A leucine in a loop near the target's C-terminus stood out at this site, surrounded by side chains from the binder's third and fourth helices. The target was a helix-turn-helix transcriptional regulator from a Deltaproteobacteria bacterium, possibly a single domain of it, and the design was a 94-residue minibinder.

Target sequence: MTPDTDTDALKVRVGARLRALRRARDLSQRDVASLLNTDAAEVSRHESGARCPSVPLLARYAEVLEVPIYELLRFDEPSLTLG

Starting design: PSPADRILDVFDSYPTDEVRPAIRAATRSFREIVEEIEDPEEVQELYYFFINLMDYWLANAPEVTDEDREAARSAREDVERAAREQLAAIRAAQ

Modelled complex:
């Protein structure tokens, strides 16, 4: 397995998360783009995984979507067990 | 600021080509912050947030060396140990 494969999967997972949270707020891509001071094509590229938002931009997404930052990087994870 | 915001701020304070210093600083911050958490669910959430944020931050780095990968592997182990120690401390206090 190559690093490129793992990196691409992460970009797609983050994008899907952004789309899901945007839709949960009943916001259009244009609405989010306006709040981020960018255009809807850029938001579309983030959500598809075609472009990976910088860490600072991801933090702005959390503010716009009114969720804690950890929700943007929350995936299905097993419970951490002792021992 | 939230525990997650504090970790994010550490990574955001470093250029993406200073991988090992960023990882070291963020790992130290995680260890300090996790000891403040008394809810075991929150400990697990912060642990996975750190791992996913570190991986995400590394995905944006222009070049990742073998030494950087080793530092990331070591940080994952250190952070997991710290999280498990805090979970054990919470259980012992019940």

That leucine, L80, met binder residues Q44, Y47, R84 and L87. Elsewhere, the binder's L8, F49, L53 and Y56 covered a hydrophobic surface that included target V55, I69 and L73. All structures and binding outcomes here were predicted by computer, and none was measured.

## Trial 1: D5L

The helix 1 substitution D5L left predicted binding about the same. Leucine rested against target I69, which aspartate had only grazed, but the added hydrophobic contact brought no evident benefit and was not kept.

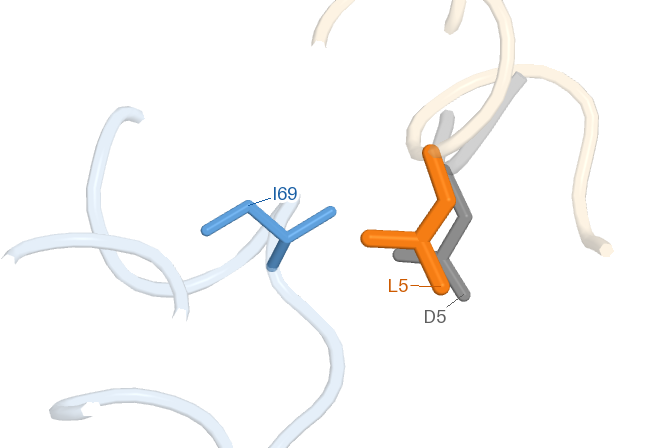
D5L beside target I69, with the old side chain gray, the new one orange and the target blue. In every panel, a dashed line is a polar contact in that particular model; the text counts only contacts that most of the models share.

## Trial 2: L8H and Y48H

With L8H in helix 1 and Y48H in helix 3, the modelled interaction got much stronger. H8 stayed against target I69 and added a hydrogen bond to the target's V55 backbone, something leucine's side chain could not do. H48 stopped packing against target P78 but preserved the bond to its backbone. The new bond may have helped, though neither substitution was tested alone. Both were carried forward.

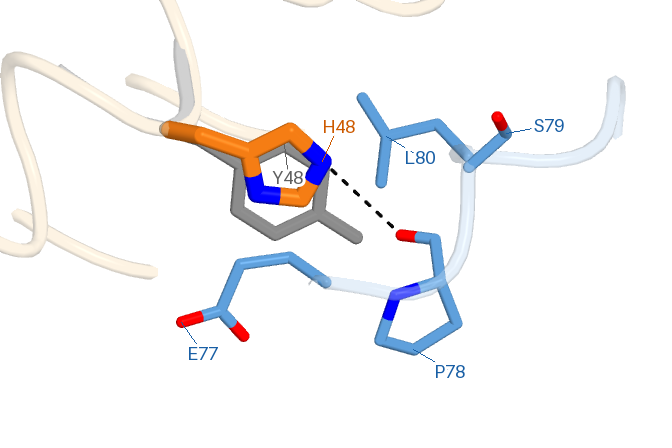
Y48H alongside target E77, P78, S79 and L80.

## Trial 3: Y47V

Computed binding went down sharply with Y47V in helix 3. Valine still touched target L80, but binder L87 no longer did. The larger tyrosine probably supported the packing around that leucine, and it was retained.

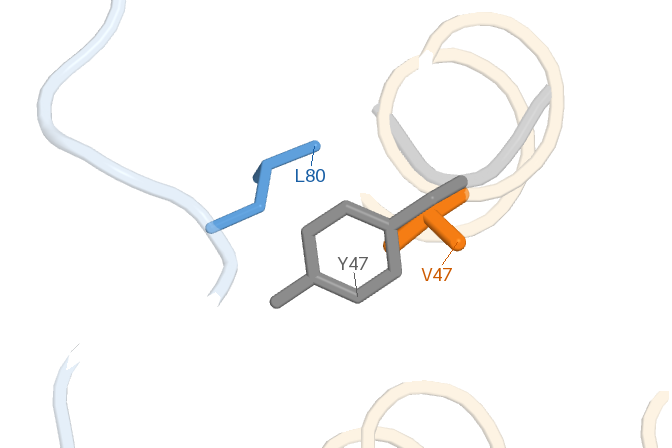
Y47V next to target L80.

## Trial 4: A88R

A88R, in helix 4, came out ahead in the prediction. Alanine had scarcely reached target L82, whereas arginine lay against it, plausibly using the hydrocarbon stretch of its long side chain. R88 joined the best design so far.

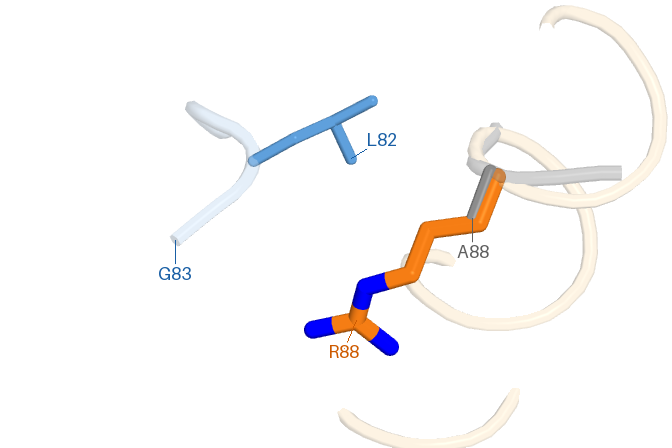
A88R with target L82 and G83.

## Trial 5: N60W

Predicted binding was stronger with N60W in helix 3, and the substitution was kept. Asparagine had only brushed target C52, P53 and S54. Tryptophan covered this loop and hydrogen-bonded to the P53 backbone, although the gain could have come either from these contacts or from removing asparagine.

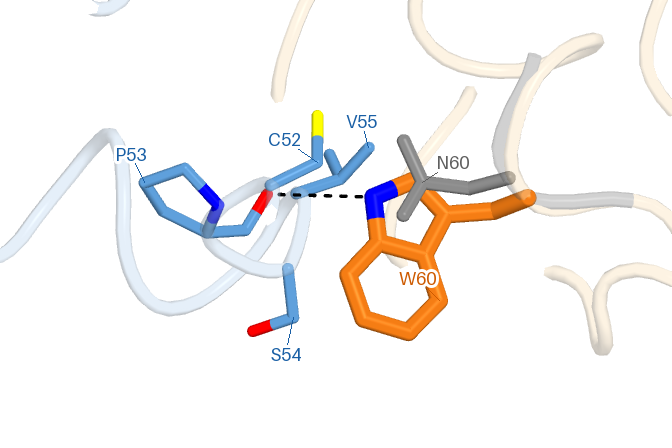
N60W beside target C52 through V55.

## Trial 6: A4L

A4L in helix 1 was expected to hurt binding badly and was dropped. Either side chain touched target Y70, but with leucine, binder H8 lost its bond to target V55, while binder D12 and E45 left target P56 and Y70, respectively. The extra bulk may have displaced the helix.

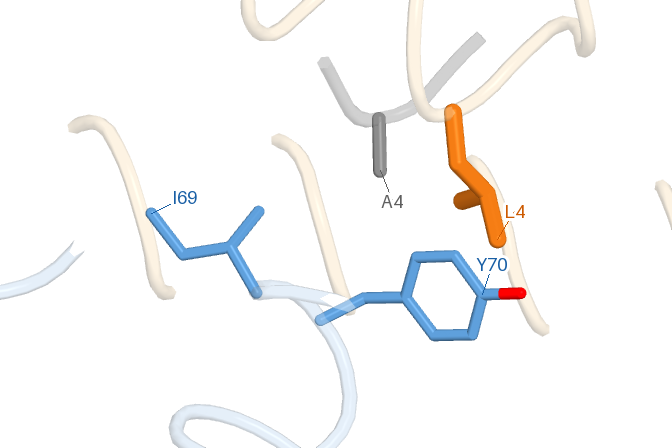
A4L near target I69 and Y70.

## Trial 7: D12F and R88F

Together, D12F in helix 1 and R88F in helix 4 came out far behind in the prediction. F12 kept the contact with target P56, but F88 hardly reached target L82. Hydrogen bonds from binder H8 to target V55 and from binder N52 to target E77 also disappeared. Those losses may explain the decline, which could not be assigned to either substitution. Neither was kept.

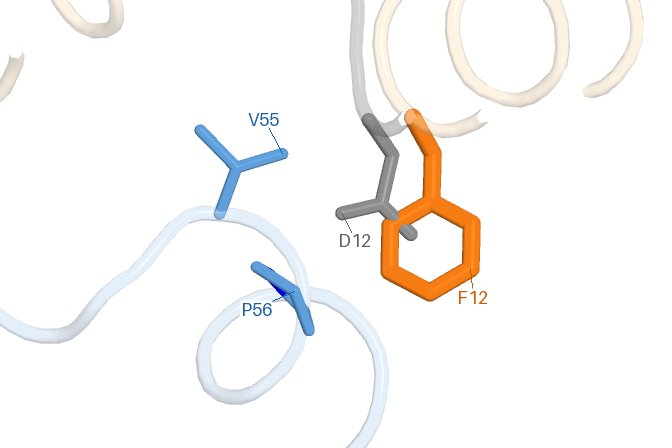
D12F with target V55 and P56.

## Trial 8: Y56V

Computed binding went up with Y56V in helix 3. Valine still touched target L10 and C52 but gave up tyrosine's contacts with V14, V55 and L58 and its bond to the P53 backbone. Meanwhile, binder L53 reached target V55, and binder W60 bonded to the target's C52 backbone. A compact hydrophobic residue may have let its neighbours settle closer. This became the best design so far.

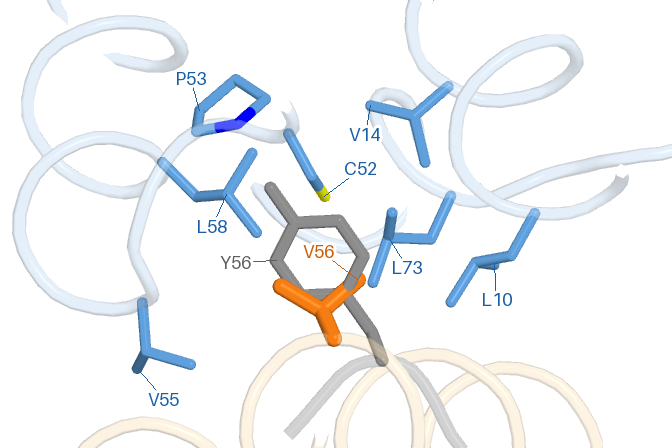
Y56V among target L10, V14, C52, P53, V55, L58 and L73.

## Trial 9: R91V

R91V, near the end of helix 4, made little difference to predicted binding and was not adopted. Valine largely lost arginine's contact with target L82, and binder R88 also came away from it, suggesting some tolerance at this edge.

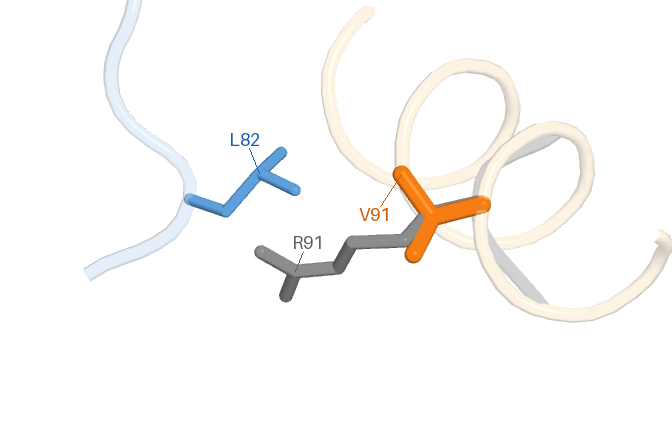
R91V beside target L82.

## Trial 10: Q44L

The modelled interaction got weaker with Q44L in helix 3. Glutamine had lain against target S79 and L80 and hydrogen-bonded to the L80 backbone. Leucine touched target L82 instead, and binder H48 lost its bond to target P78. Hydrophobic contact apparently could not replace these backbone bonds, so Q44 stayed.

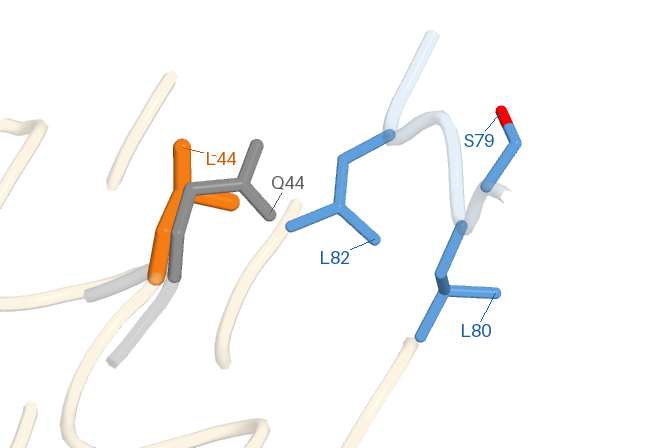
Q44L with target S79, L80 and L82.

## Trial 11: F11I and D55F

Pairing F11I in helix 1 with D55F in helix 3 lowered computed binding. I11 and F55 made fuller contact with target V55 and L10, respectively, while binder V56 traded target L10 for L58. These contacts did not clearly explain the decline, and the pair was set aside without being separated.

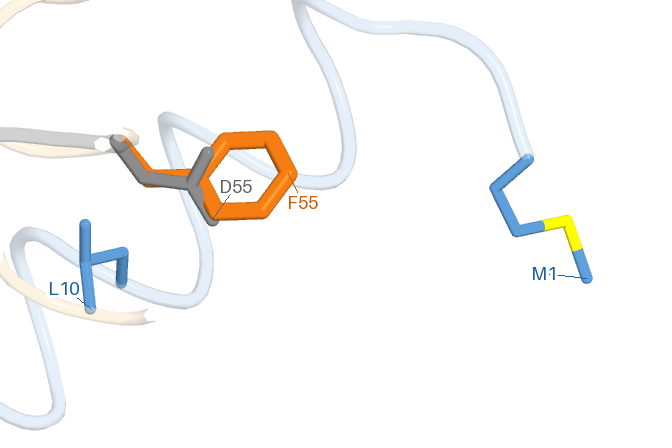
D55F near target M1 and L10.

## Trial 12: R84M

R84M in helix 4 came out about level in the prediction and was not kept. Methionine preserved the packing against target L80 and L82 but lost arginine's bond to the T81 backbone. That particular hydrogen bond therefore seemed dispensable.

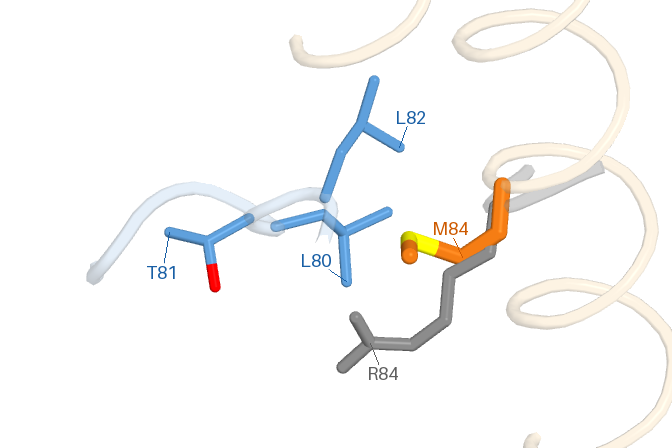
R84M alongside target L80, T81 and L82.

## Trial 13: W60S

Predicted binding held roughly steady with W60S. Serine only skimmed the target loop, giving up tryptophan's packing and its bonds to the C52 and P53 backbones. The contacts did not explain this tolerance. W60 stayed, but its ring appeared unnecessary, at least with binder V56 present.

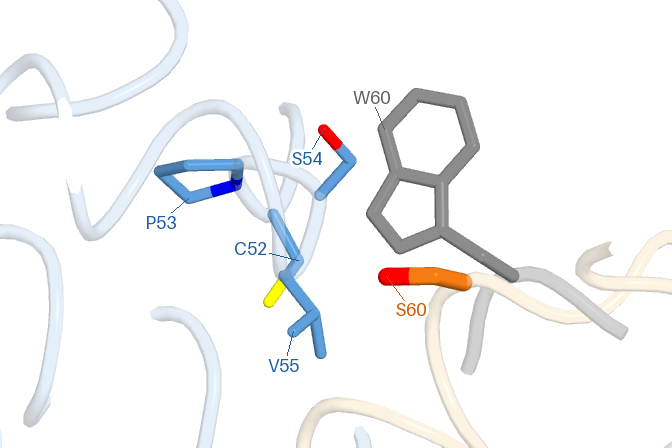
W60S beside target C52 through V55.

## Trial 14: R91E

The charge reversal R91E left the modelled interaction essentially unchanged. Glutamate made only glancing contact with target L82, and binder A4 left target Y70. Positive charge seemed unimportant here, though R91 remained.

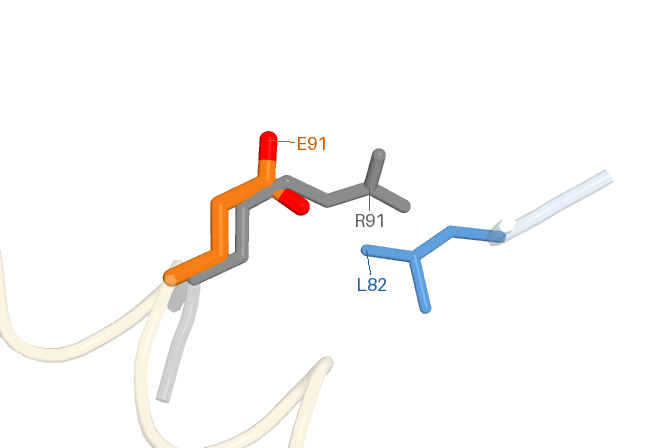
R91E next to target L82.

## Trial 15: Q44T and L53N

Predicted binding was far weaker with Q44T and L53N, both in helix 3. The shorter threonine lost the backbone bond to target L80 and most of glutamine's packing. Asparagine left target V55 and put a polar amide against hydrophobic L73. Either change could have been costly, and neither was carried forward.

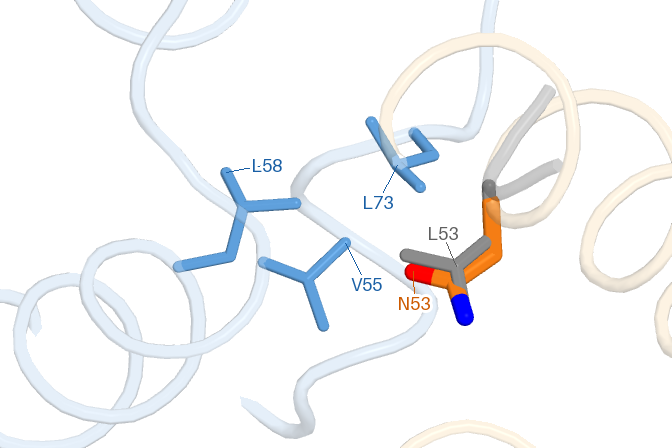
L53N among target V55, L58 and L73.

## Trial 16: R91L

R91L was expected neither to help nor to hurt, and was not adopted. Like valine and glutamate, leucine scarcely reached target L82, reinforcing the inference that arginine's contact there contributed little.

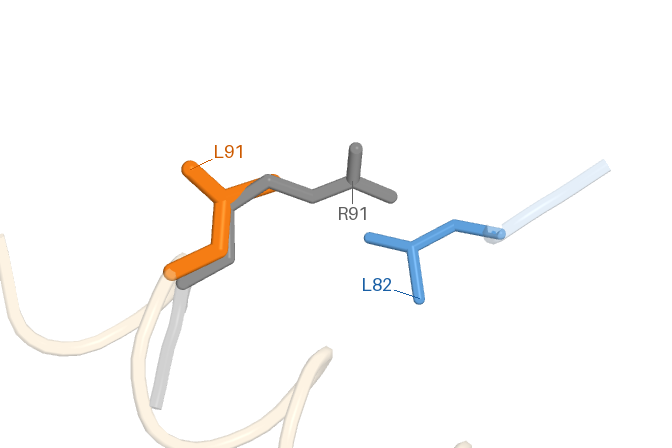
R91L near target L82.

## Trial 17: E80P

Computed binding hardly moved with E80P in helix 4. Proline touched target L80 as glutamate had, while binder L87 lost that contact. Proline often disrupts helices, but no clear penalty appeared here. The binder kept E80.

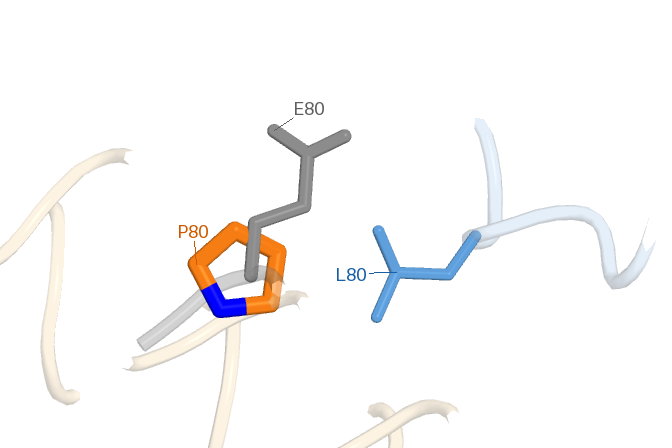
E80P beside target L80.

## Trial 18: V56K

V56K in helix 3 fell far behind in the prediction and was discarded. Valine had rested against target L10 and C52, but the lysine variant could not be placed reliably, leaving its contacts uncertain. The cost of burying a charge in this hydrophobic patch was one plausible cause.

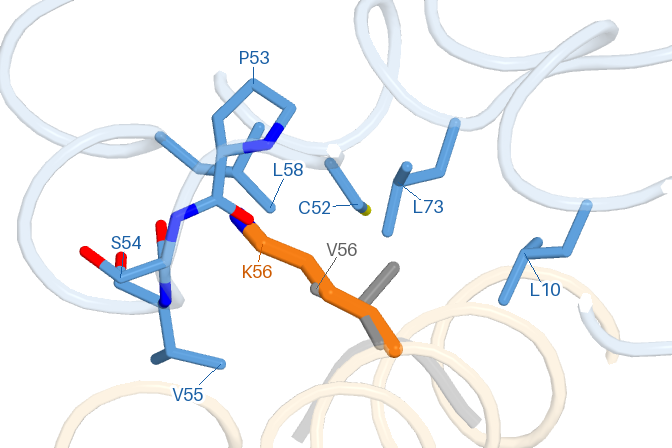
V56K laid onto the earlier design's pose, with target residues including L10, C52, V55 and L58.

## What the target wanted from a binder

The best design overall carried L8H, Y48H, Y56V, N60W and A88R. Its predicted binding was far stronger than the starting design's, and its interface was modelled with confidence.

Final design: PSPADRIHDVFDSYPTDEVRPAIRAATRSFREIVEEIEDPEEVQELYHFFINLMDVWLAWAPEVTDEDREAARSAREDVERAAREQLRAIRAAQ

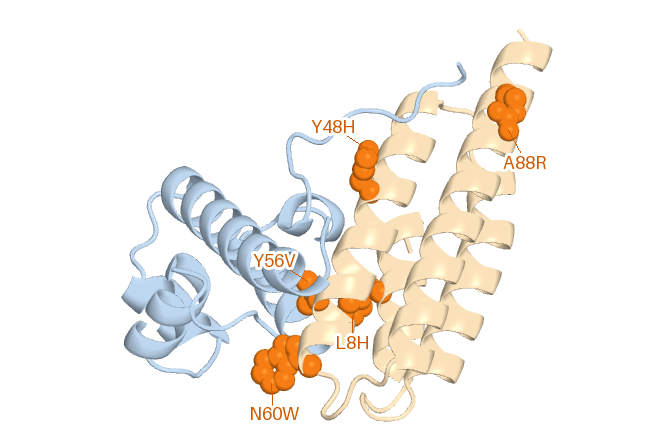
The final complex, with the target pale blue, the binder pale orange and side chains that differ from the start as orange spheres.

Along the target's C-terminal loop, the predictions favored backbone hydrogen bonds combined with packing around L80 and L82. On the binder, that meant glutamine at 44, a large aromatic side chain at 47 and arginine over alanine at 88, while either arginine or methionine served at 84. Histidines at 8 and 48, each bonded to target backbone, were favored as a pair.

On the hydrophobic surface, the predictions favored a small residue at binder position 4 and a compact nonpolar one at 56. Leucine at 53 probably suited it too, though it was never changed alone. Binder F49 and N52 made extensive contacts but went untested. Tryptophan outperformed asparagine at 60, yet serine later did about as well, and position 91 tolerated every replacement tried.

The changes to avoid, according to the predictions, were added bulk at 4, lysine at 56, valine at 47 and loss of the hydrogen-bonding glutamine at 44. More hydrophobic contact did not reliably improve computed binding, especially when it cost hydrogen bonds elsewhere.